Minibinder design against a Candidatus Pelagibacterales nuclease

Target nuclease: MLVCFSTNVFAEVIIMKCKSYRYKYVSDGSGTTIYSANIKRDKKNFHKFCPSEVNDSNKHFLKSIEGVELIVSEYVVTCKTAKSVLKQGIGTDSVSITDFKKLTRSSKFKWNGSPQSQKEKCKLEKS

Starting binder: MVDPFTKQAVRAFKDFFGLGAEEALKMLKRMLAQSKDERARAILRLFIAAAGKEIIEEKKEEEEQ

The predicted pose of the binder on its target:
Amino acid sequence: MLVCFSTNVFAEVIIMKCKSYRYKYVSDGSGTTIYSANIKRDKKNFHKFCPSEVNDSNKHFLKSIEGVELIVSEYVVTCKTAKSVLKQGIGTDSVSITDFKKLTRSSKFKWNGSPQSQKEKCKLEKS
Amino acid sequence: MVDPFTKQAVRAFKDFFGLGAEEALKMLKRMLAQSKDERARAILRLFIAAAGKEIIEEKKEEEEQ
């Protein structure tokens, strides 16, 4: 009998708690995914972060989104979005960096050409 | 007062940018100040009202503890 455990995947999970959101890193044999949960609203009910398309959850906010890249290098997860068209304006050049090793998060984007940015330190959270 | 589609849109806006309720309100007000399109401004006023109501309700819950 062949051992059919080649699809046996050990997921590495890291959760960090930031000011308003928890971010969850999940890495297994199929790839790395990042999730977020609003601390007050969601508690630990996580949802995928870095959407690549308009879907049922974001369609009332987004008209279109393009140029989305999820880049993973070790424990650093970067979500880039070239352009997001909202009912109320256009966001461009979005870069969100979530570092699960240094426990930091930063984001930058332009809103109708005006730069916006934020940075924060986070704490490691078990389970 | 605040319709469910506006509430869902503000939630998605917050999740997309990783913003807490007060940060989202500040950003929405900045967006309104920069916008000249009256339809976009009307939508932003609805989003601002929804974000503001959320903050008020959170404060009431904290005070009732």

All structures and affinity outcomes here came from computational prediction, and none was checked by experiment.

Step 1. The binder replacements K14F, F16W and G18I were together expected to reduce affinity greatly. In the starting design, Phe16 of helix 1 lay against target Pro51, Phe61 and Ile65, Lys14 made a backbone hydrogen bond to target Tyr21, and loop residue Gly18 only grazed the surface. The variant could not be placed reliably. Three bulkier side chains may have crowded the site, but none was tested alone.

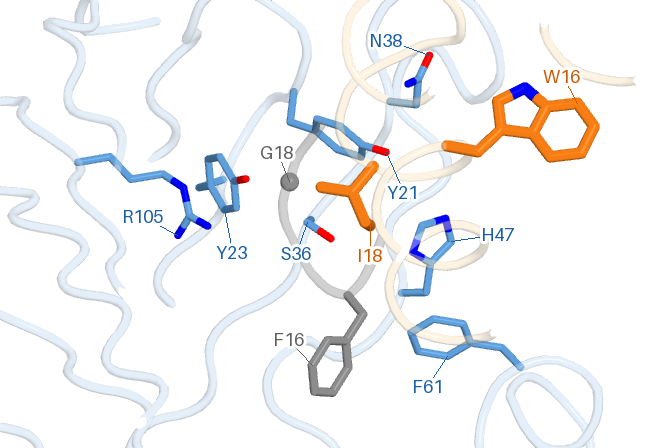
F16W and G18I overlaid on the earlier pose near target Tyr21, Tyr23, Phe61 and Arg105, with old side chains gray, new ones orange and target residues blue. In every panel, a dashed line is a polar contact in that particular model; some don't hold up in repeat predictions, and the text doesn't count them.

Step 2. Combining F13K, D15E and F47W was expected to reduce affinity. Binder Phe13 had rested on target Phe61 and Phe47 on target Gln88, while Asp15 hydrogen-bonded to target Tyr21 and paired with Arg41. No dependable binding geometry emerged. Putting a charge at a hydrophobic contact was one possible cause.

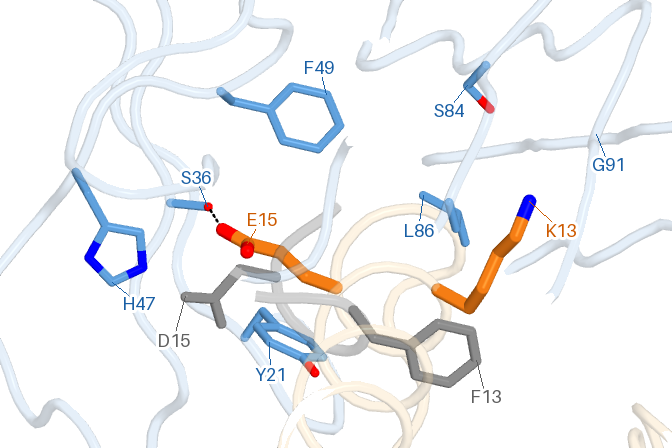
D15E and F13K with target Tyr21, Ser36, Phe49 and Leu86.

Step 3. M31I, in helix 2, was expected to lower affinity. Ile31 kept methionine's contact with target Trp111 and added Gln116, but binder Phe5, Gln8 and Ala9 lost contacts at target Asp56 and His60. The branched side chain may have seated the binder differently, at a cost to helix 1. The starting design remained the incumbent.

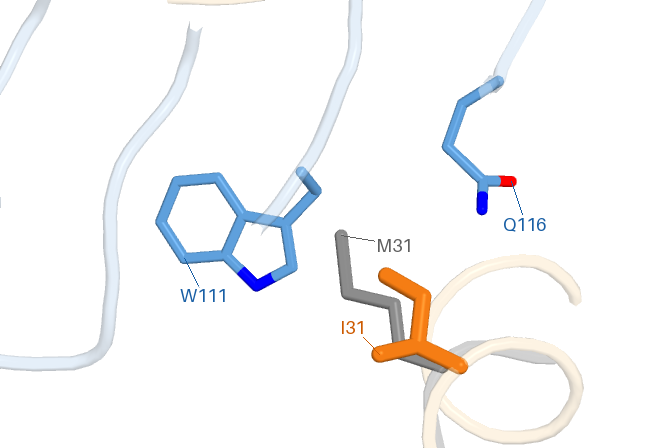
M31I beside target Trp111 and Gln116, with the old binder overlaid on the new pose.

Step 4. With F17M, affinity was expected to be enhanced. Met17, in helix 1, lay against target Phe109 as phenylalanine had, though without the backbone hydrogen bond to Gln118. Binder Leu44 reached target Trp111, while Gln8 and Phe16 lost contacts. A flexible hydrophobic chain perhaps fitted better than a rigid ring, although the contacts alone did not explain the gain. F17M was carried into the new incumbent.

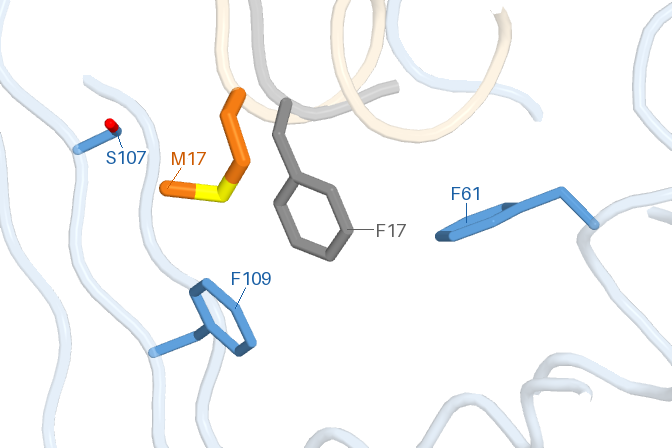
F17M with target Phe61, Ser107 and Phe109.

Step 5. M31N was expected to reduce affinity relative to the incumbent. Met31 had touched target Trp111 and Gln116, whereas Asn31 offered only a hydrogen bond to Gln116. Binder Leu44 also left Trp111. New contacts along helix 1 apparently did not make up for the lost hydrophobic cover on the tryptophan.

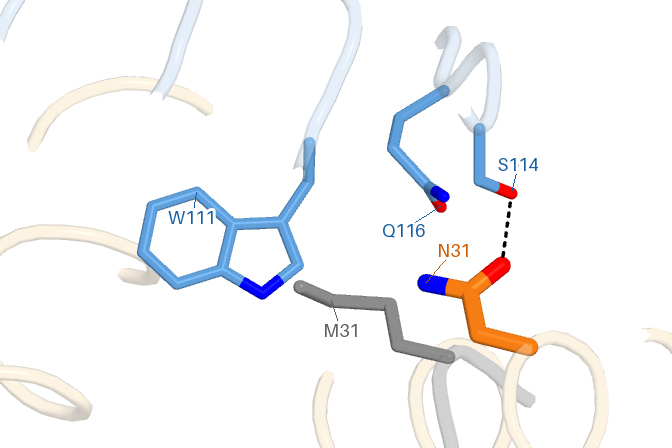
M31N with target Trp111, Ser114 and Gln116.

Step 6. For F13L, K14E and F16Y together, a large reduction in affinity was expected. Binder residue 13 moved from target Phe61 to Trp111, and Glu14 kept the backbone bond to target Tyr21. Tyr16 met target Ser84, Leu86, Gly91, Phe109 and Trp111, where Phe16 had made only glancing contacts elsewhere. Binder Leu44 lost Trp111. The changed partners suggested that helix 1 sat differently, and less favorably.

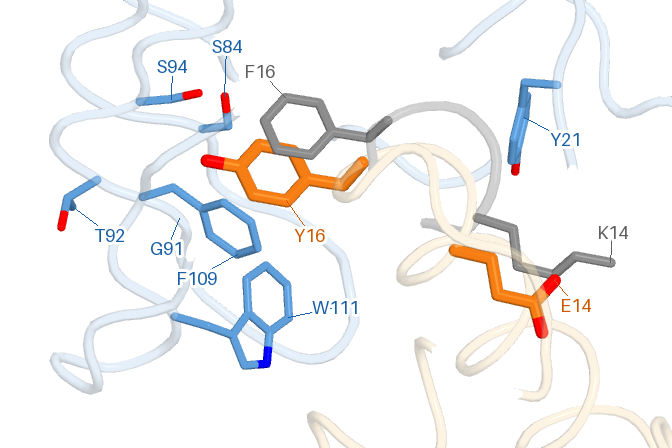
F16Y and K14E with target Tyr21, Ser84, Phe109 and Trp111.

Step 7. The single replacement G20T was expected to reduce affinity sharply. This binder loop position kept its backbone hydrogen bond to target Ser20, and binder Lys14 came near the like charge of target Arg41. Those contacts hardly accounted for so large an effect. Glycine may have allowed a turn between the helices that threonine would strain.

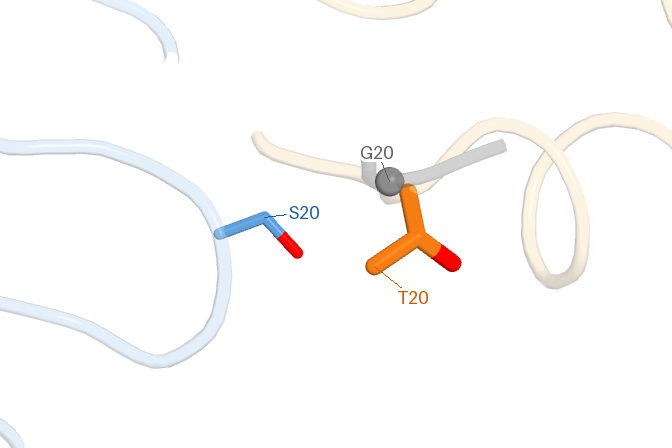
G20T beside target Ser20.

Step 8. M17L, L19H and M31Y were jointly expected to cause a steep reduction in affinity. In the incumbent, Met17 met target Phe109, loop residue Leu19 met target Gln118, and Met31 met target Trp111 and Gln116. The variant had no trustworthy placement. Reshaping three hydrophobic contacts on the same side of the site may have spoiled the fit.

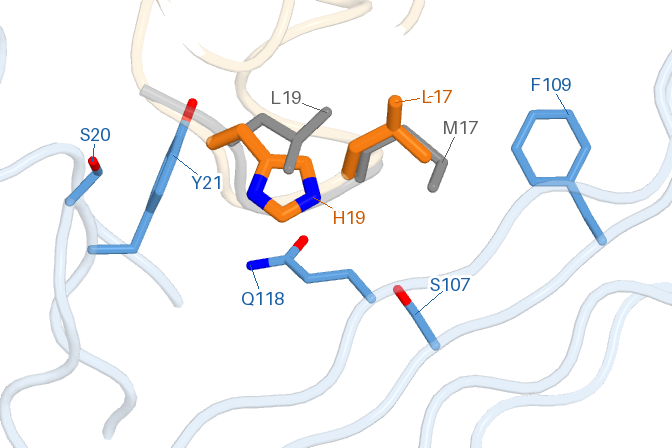
M17L and L19H overlaid on the earlier pose near target Tyr21, Phe109 and Gln118.

Step 9. A12S was expected to leave affinity about unchanged. Serine, in helix 1, touched target Phe61 as alanine had. Binder Gln8 also reached Phe61, and Lys14 gained a hydrogen bond to target Tyr21 but approached positively charged Arg41. A small hydroxyl seemed tolerable here, and the incumbent was retained.

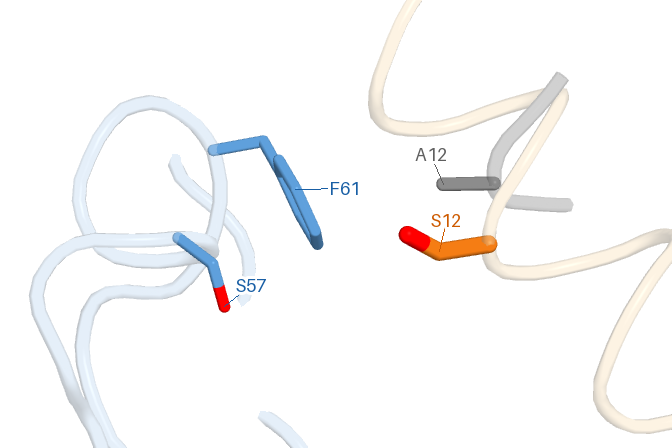
A12S with target Ser57 and Phe61.

Step 10. Reduced affinity was expected from M27H, in helix 2. Met27 had only brushed target Gln116 and Ser117, while His27 hydrogen-bonded to Gln116. Binder Phe5 gained contacts with target Lys87 and Gln88, and Lys14 again neared target Arg41. The contacts gave no clear reason for the decline, but an added hydrogen bond was not enough.

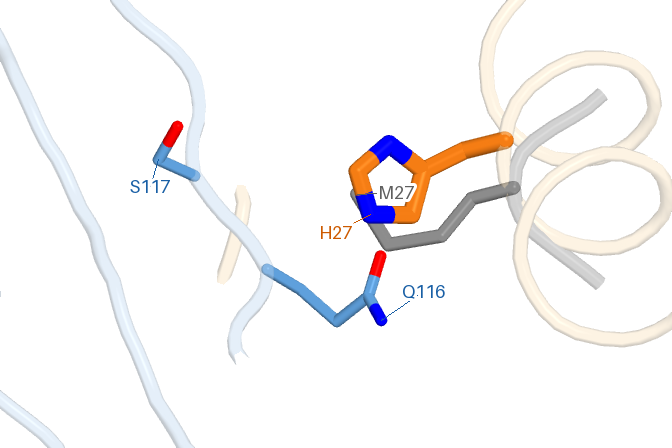
M27H with target Gln116 and Ser117.

Step 11. The replacements F5M, M17L and F47I were expected to reduce affinity substantially. Binder Phe5, Met17 and Phe47 had rested against target His60, Phe109 and Gln88, respectively. The variant's position on the target was uncertain. All three new residues were hydrophobic, so shape and reach probably mattered, though no single replacement could be blamed.

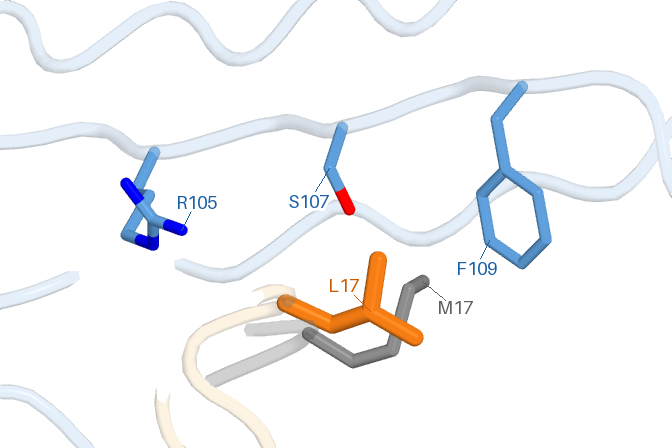
M17L with target Arg105, Ser107 and Phe109.

Step 12. Made together, K14V, M31I and E58I were expected to reduce affinity by a wide margin. Val14 lost the backbone bond to target Tyr21, as did binder Asp15. In helix 3, Ile58 gave up glutamate's salt bridge with target Lys40 and found no lasting partner. Ile31 added target Phe109 to its contacts, but the polar losses plausibly outweighed this.

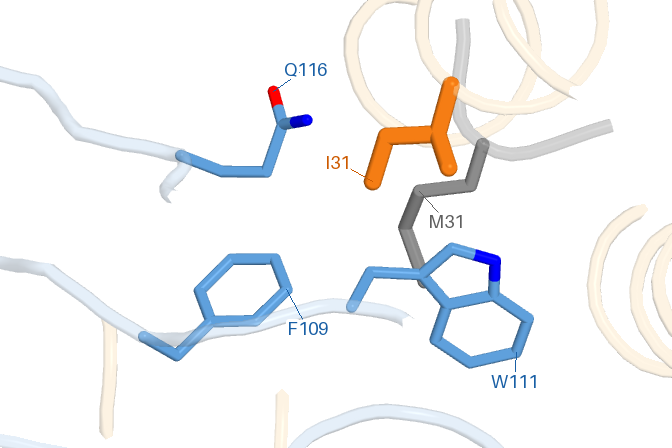
M31I with target Phe109, Trp111 and Gln116.

Step 13. A large drop in affinity was expected for M17V, Q34N and E62D. Met17 had lain against target Phe109, Gln34 of helix 2 had hydrogen-bonded to target Gln116, and Glu62 had scarcely reached target Lys40. No reliable complex was obtained. Each replacement shortened a side chain, perhaps putting these partners out of reach.

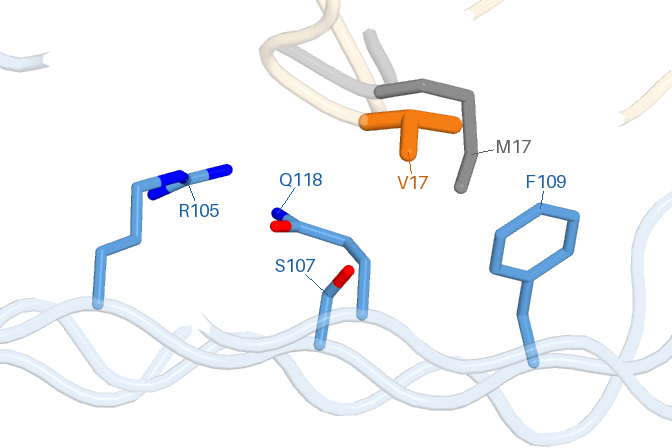
M17V with target Arg105, Ser107, Phe109 and Gln118.

Step 14. S35D, in the loop after helix 2, was expected to enhance affinity. Serine had only skimmed target Trp111, but Asp35 hydrogen-bonded to both Trp111 and Asn112. Binder Asp37 also bonded to Asn112, and Glu23 to target Ser20, although Lys14 neared target Arg41. The carboxylate, a good hydrogen-bond acceptor, probably anchored this loop. The variant became the incumbent.

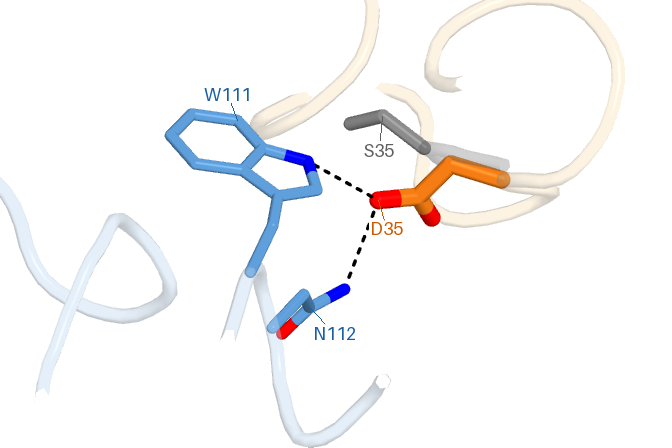
S35D with target Trp111 and Asn112.

Step 15. A12Y, K14M and I43T were together expected to enhance affinity. Tyr12 kept alanine's contact with target Phe61, extended to Ile65 and hydrogen-bonded to Thr81. Met14 lay against target Tyr21 and removed a positive charge near Arg41. Thr43, in helix 3, traded contacts with target Lys87 and Trp111 for a hydrogen bond to the Gln88 backbone.

Elsewhere, binder Asp3 paired with target Lys87 and Phe5 reached target Phe61 and Ser64, while Asp15 lost its salt bridge to target Arg41. Fuller packing and less repulsion may both have helped, but the contributions could not be separated. All three replacements entered the incumbent.

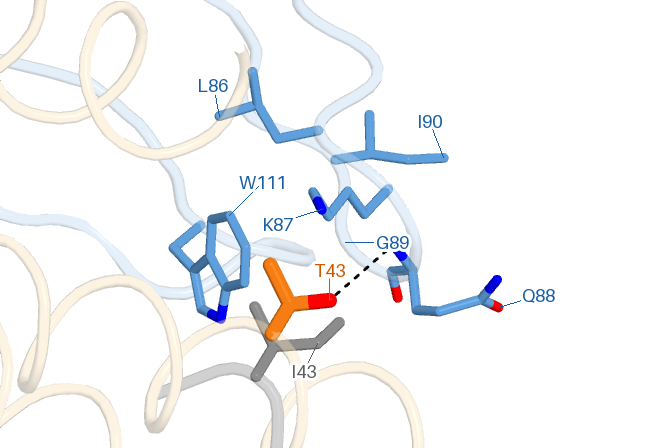
I43T with target Leu86, Lys87, Gln88 and Trp111.

Step 16. With D15Q, little change in affinity was expected. Gln15 preserved aspartate's hydrogen bonds to target Tyr23 and Ser36 and its contact with Phe49, but lost those with Tyr21. The negative charge therefore seemed dispensable in this design. The incumbent kept Asp15.

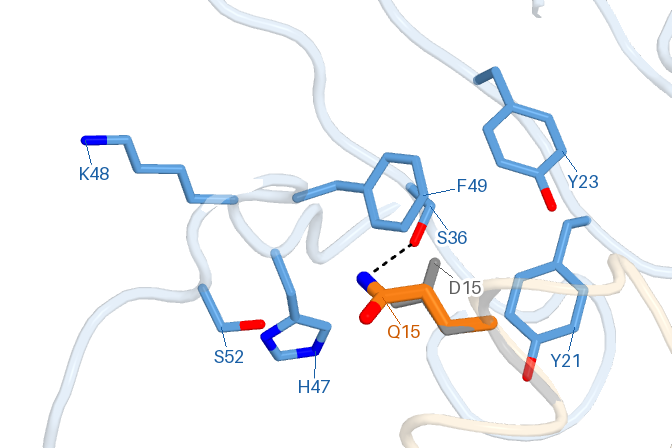
D15Q with target Tyr21, Tyr23, Ser36 and Phe49.

Step 17. F47E, in helix 3, was expected to reduce affinity severely. Phe47 had nestled against target Leu86 and Trp111, whereas Glu47 made only faint contact with Gln88 and Trp111. The binder shifted, and its Phe5 lost target Phe61, Ser64 and Leu86, despite new contacts by Tyr12, Phe13 and Asp15. A carboxylate was probably a poor match for this hydrophobic patch.

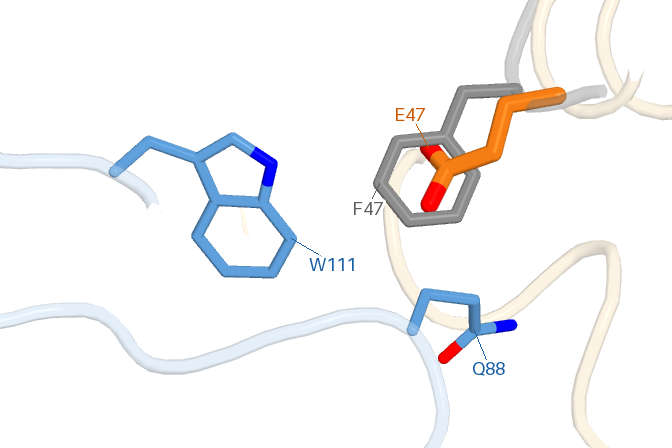
F47E near target Gln88 and Trp111, with the old binder overlaid on the new pose.

The best design overall was the incumbent from step 15, carrying A12Y, K14M, F17M, S35D and I43T. Its interface was modelled with confidence, and it was expected to have much higher affinity than the start.

Final binder: MVDPFTKQAVRYFMDFMGLGAEEALKMLKRMLAQDKDERARATLRLFIAAAGKEIIEEKKEEEEQ

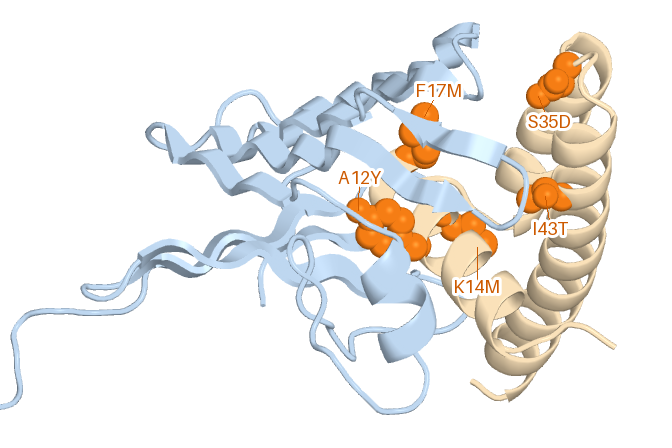
The final complex, with the target pale blue, the binder pale orange and side chains that differ from the start as orange spheres.

The predictions favored hydrophobic cover of the target's exposed aromatic and aliphatic residues. Binder Phe5 and Tyr12 covered target Phe61, Phe16 reached target Phe49 and Cys79, and Phe13 and Met17 met target Phe109. Binder Met31, Leu44 and Phe47 surrounded target Trp111. Single replacements supported methionine over phenylalanine at 17, methionine over isoleucine or asparagine at 31, and phenylalanine over glutamate at 47.

Around these patches, the predictions favored an acceptor such as aspartate at binder position 35, facing target Trp111 and Asn112, and either aspartate or glutamine at 15, facing target Tyr23 and Ser36. Tyr12, Met14 and Thr43 were supported only as a set. The changes to avoid, by these predictions, were polar or charged side chains at 31 and 47, histidine at 27, and threonine in place of the loop glycine at 20.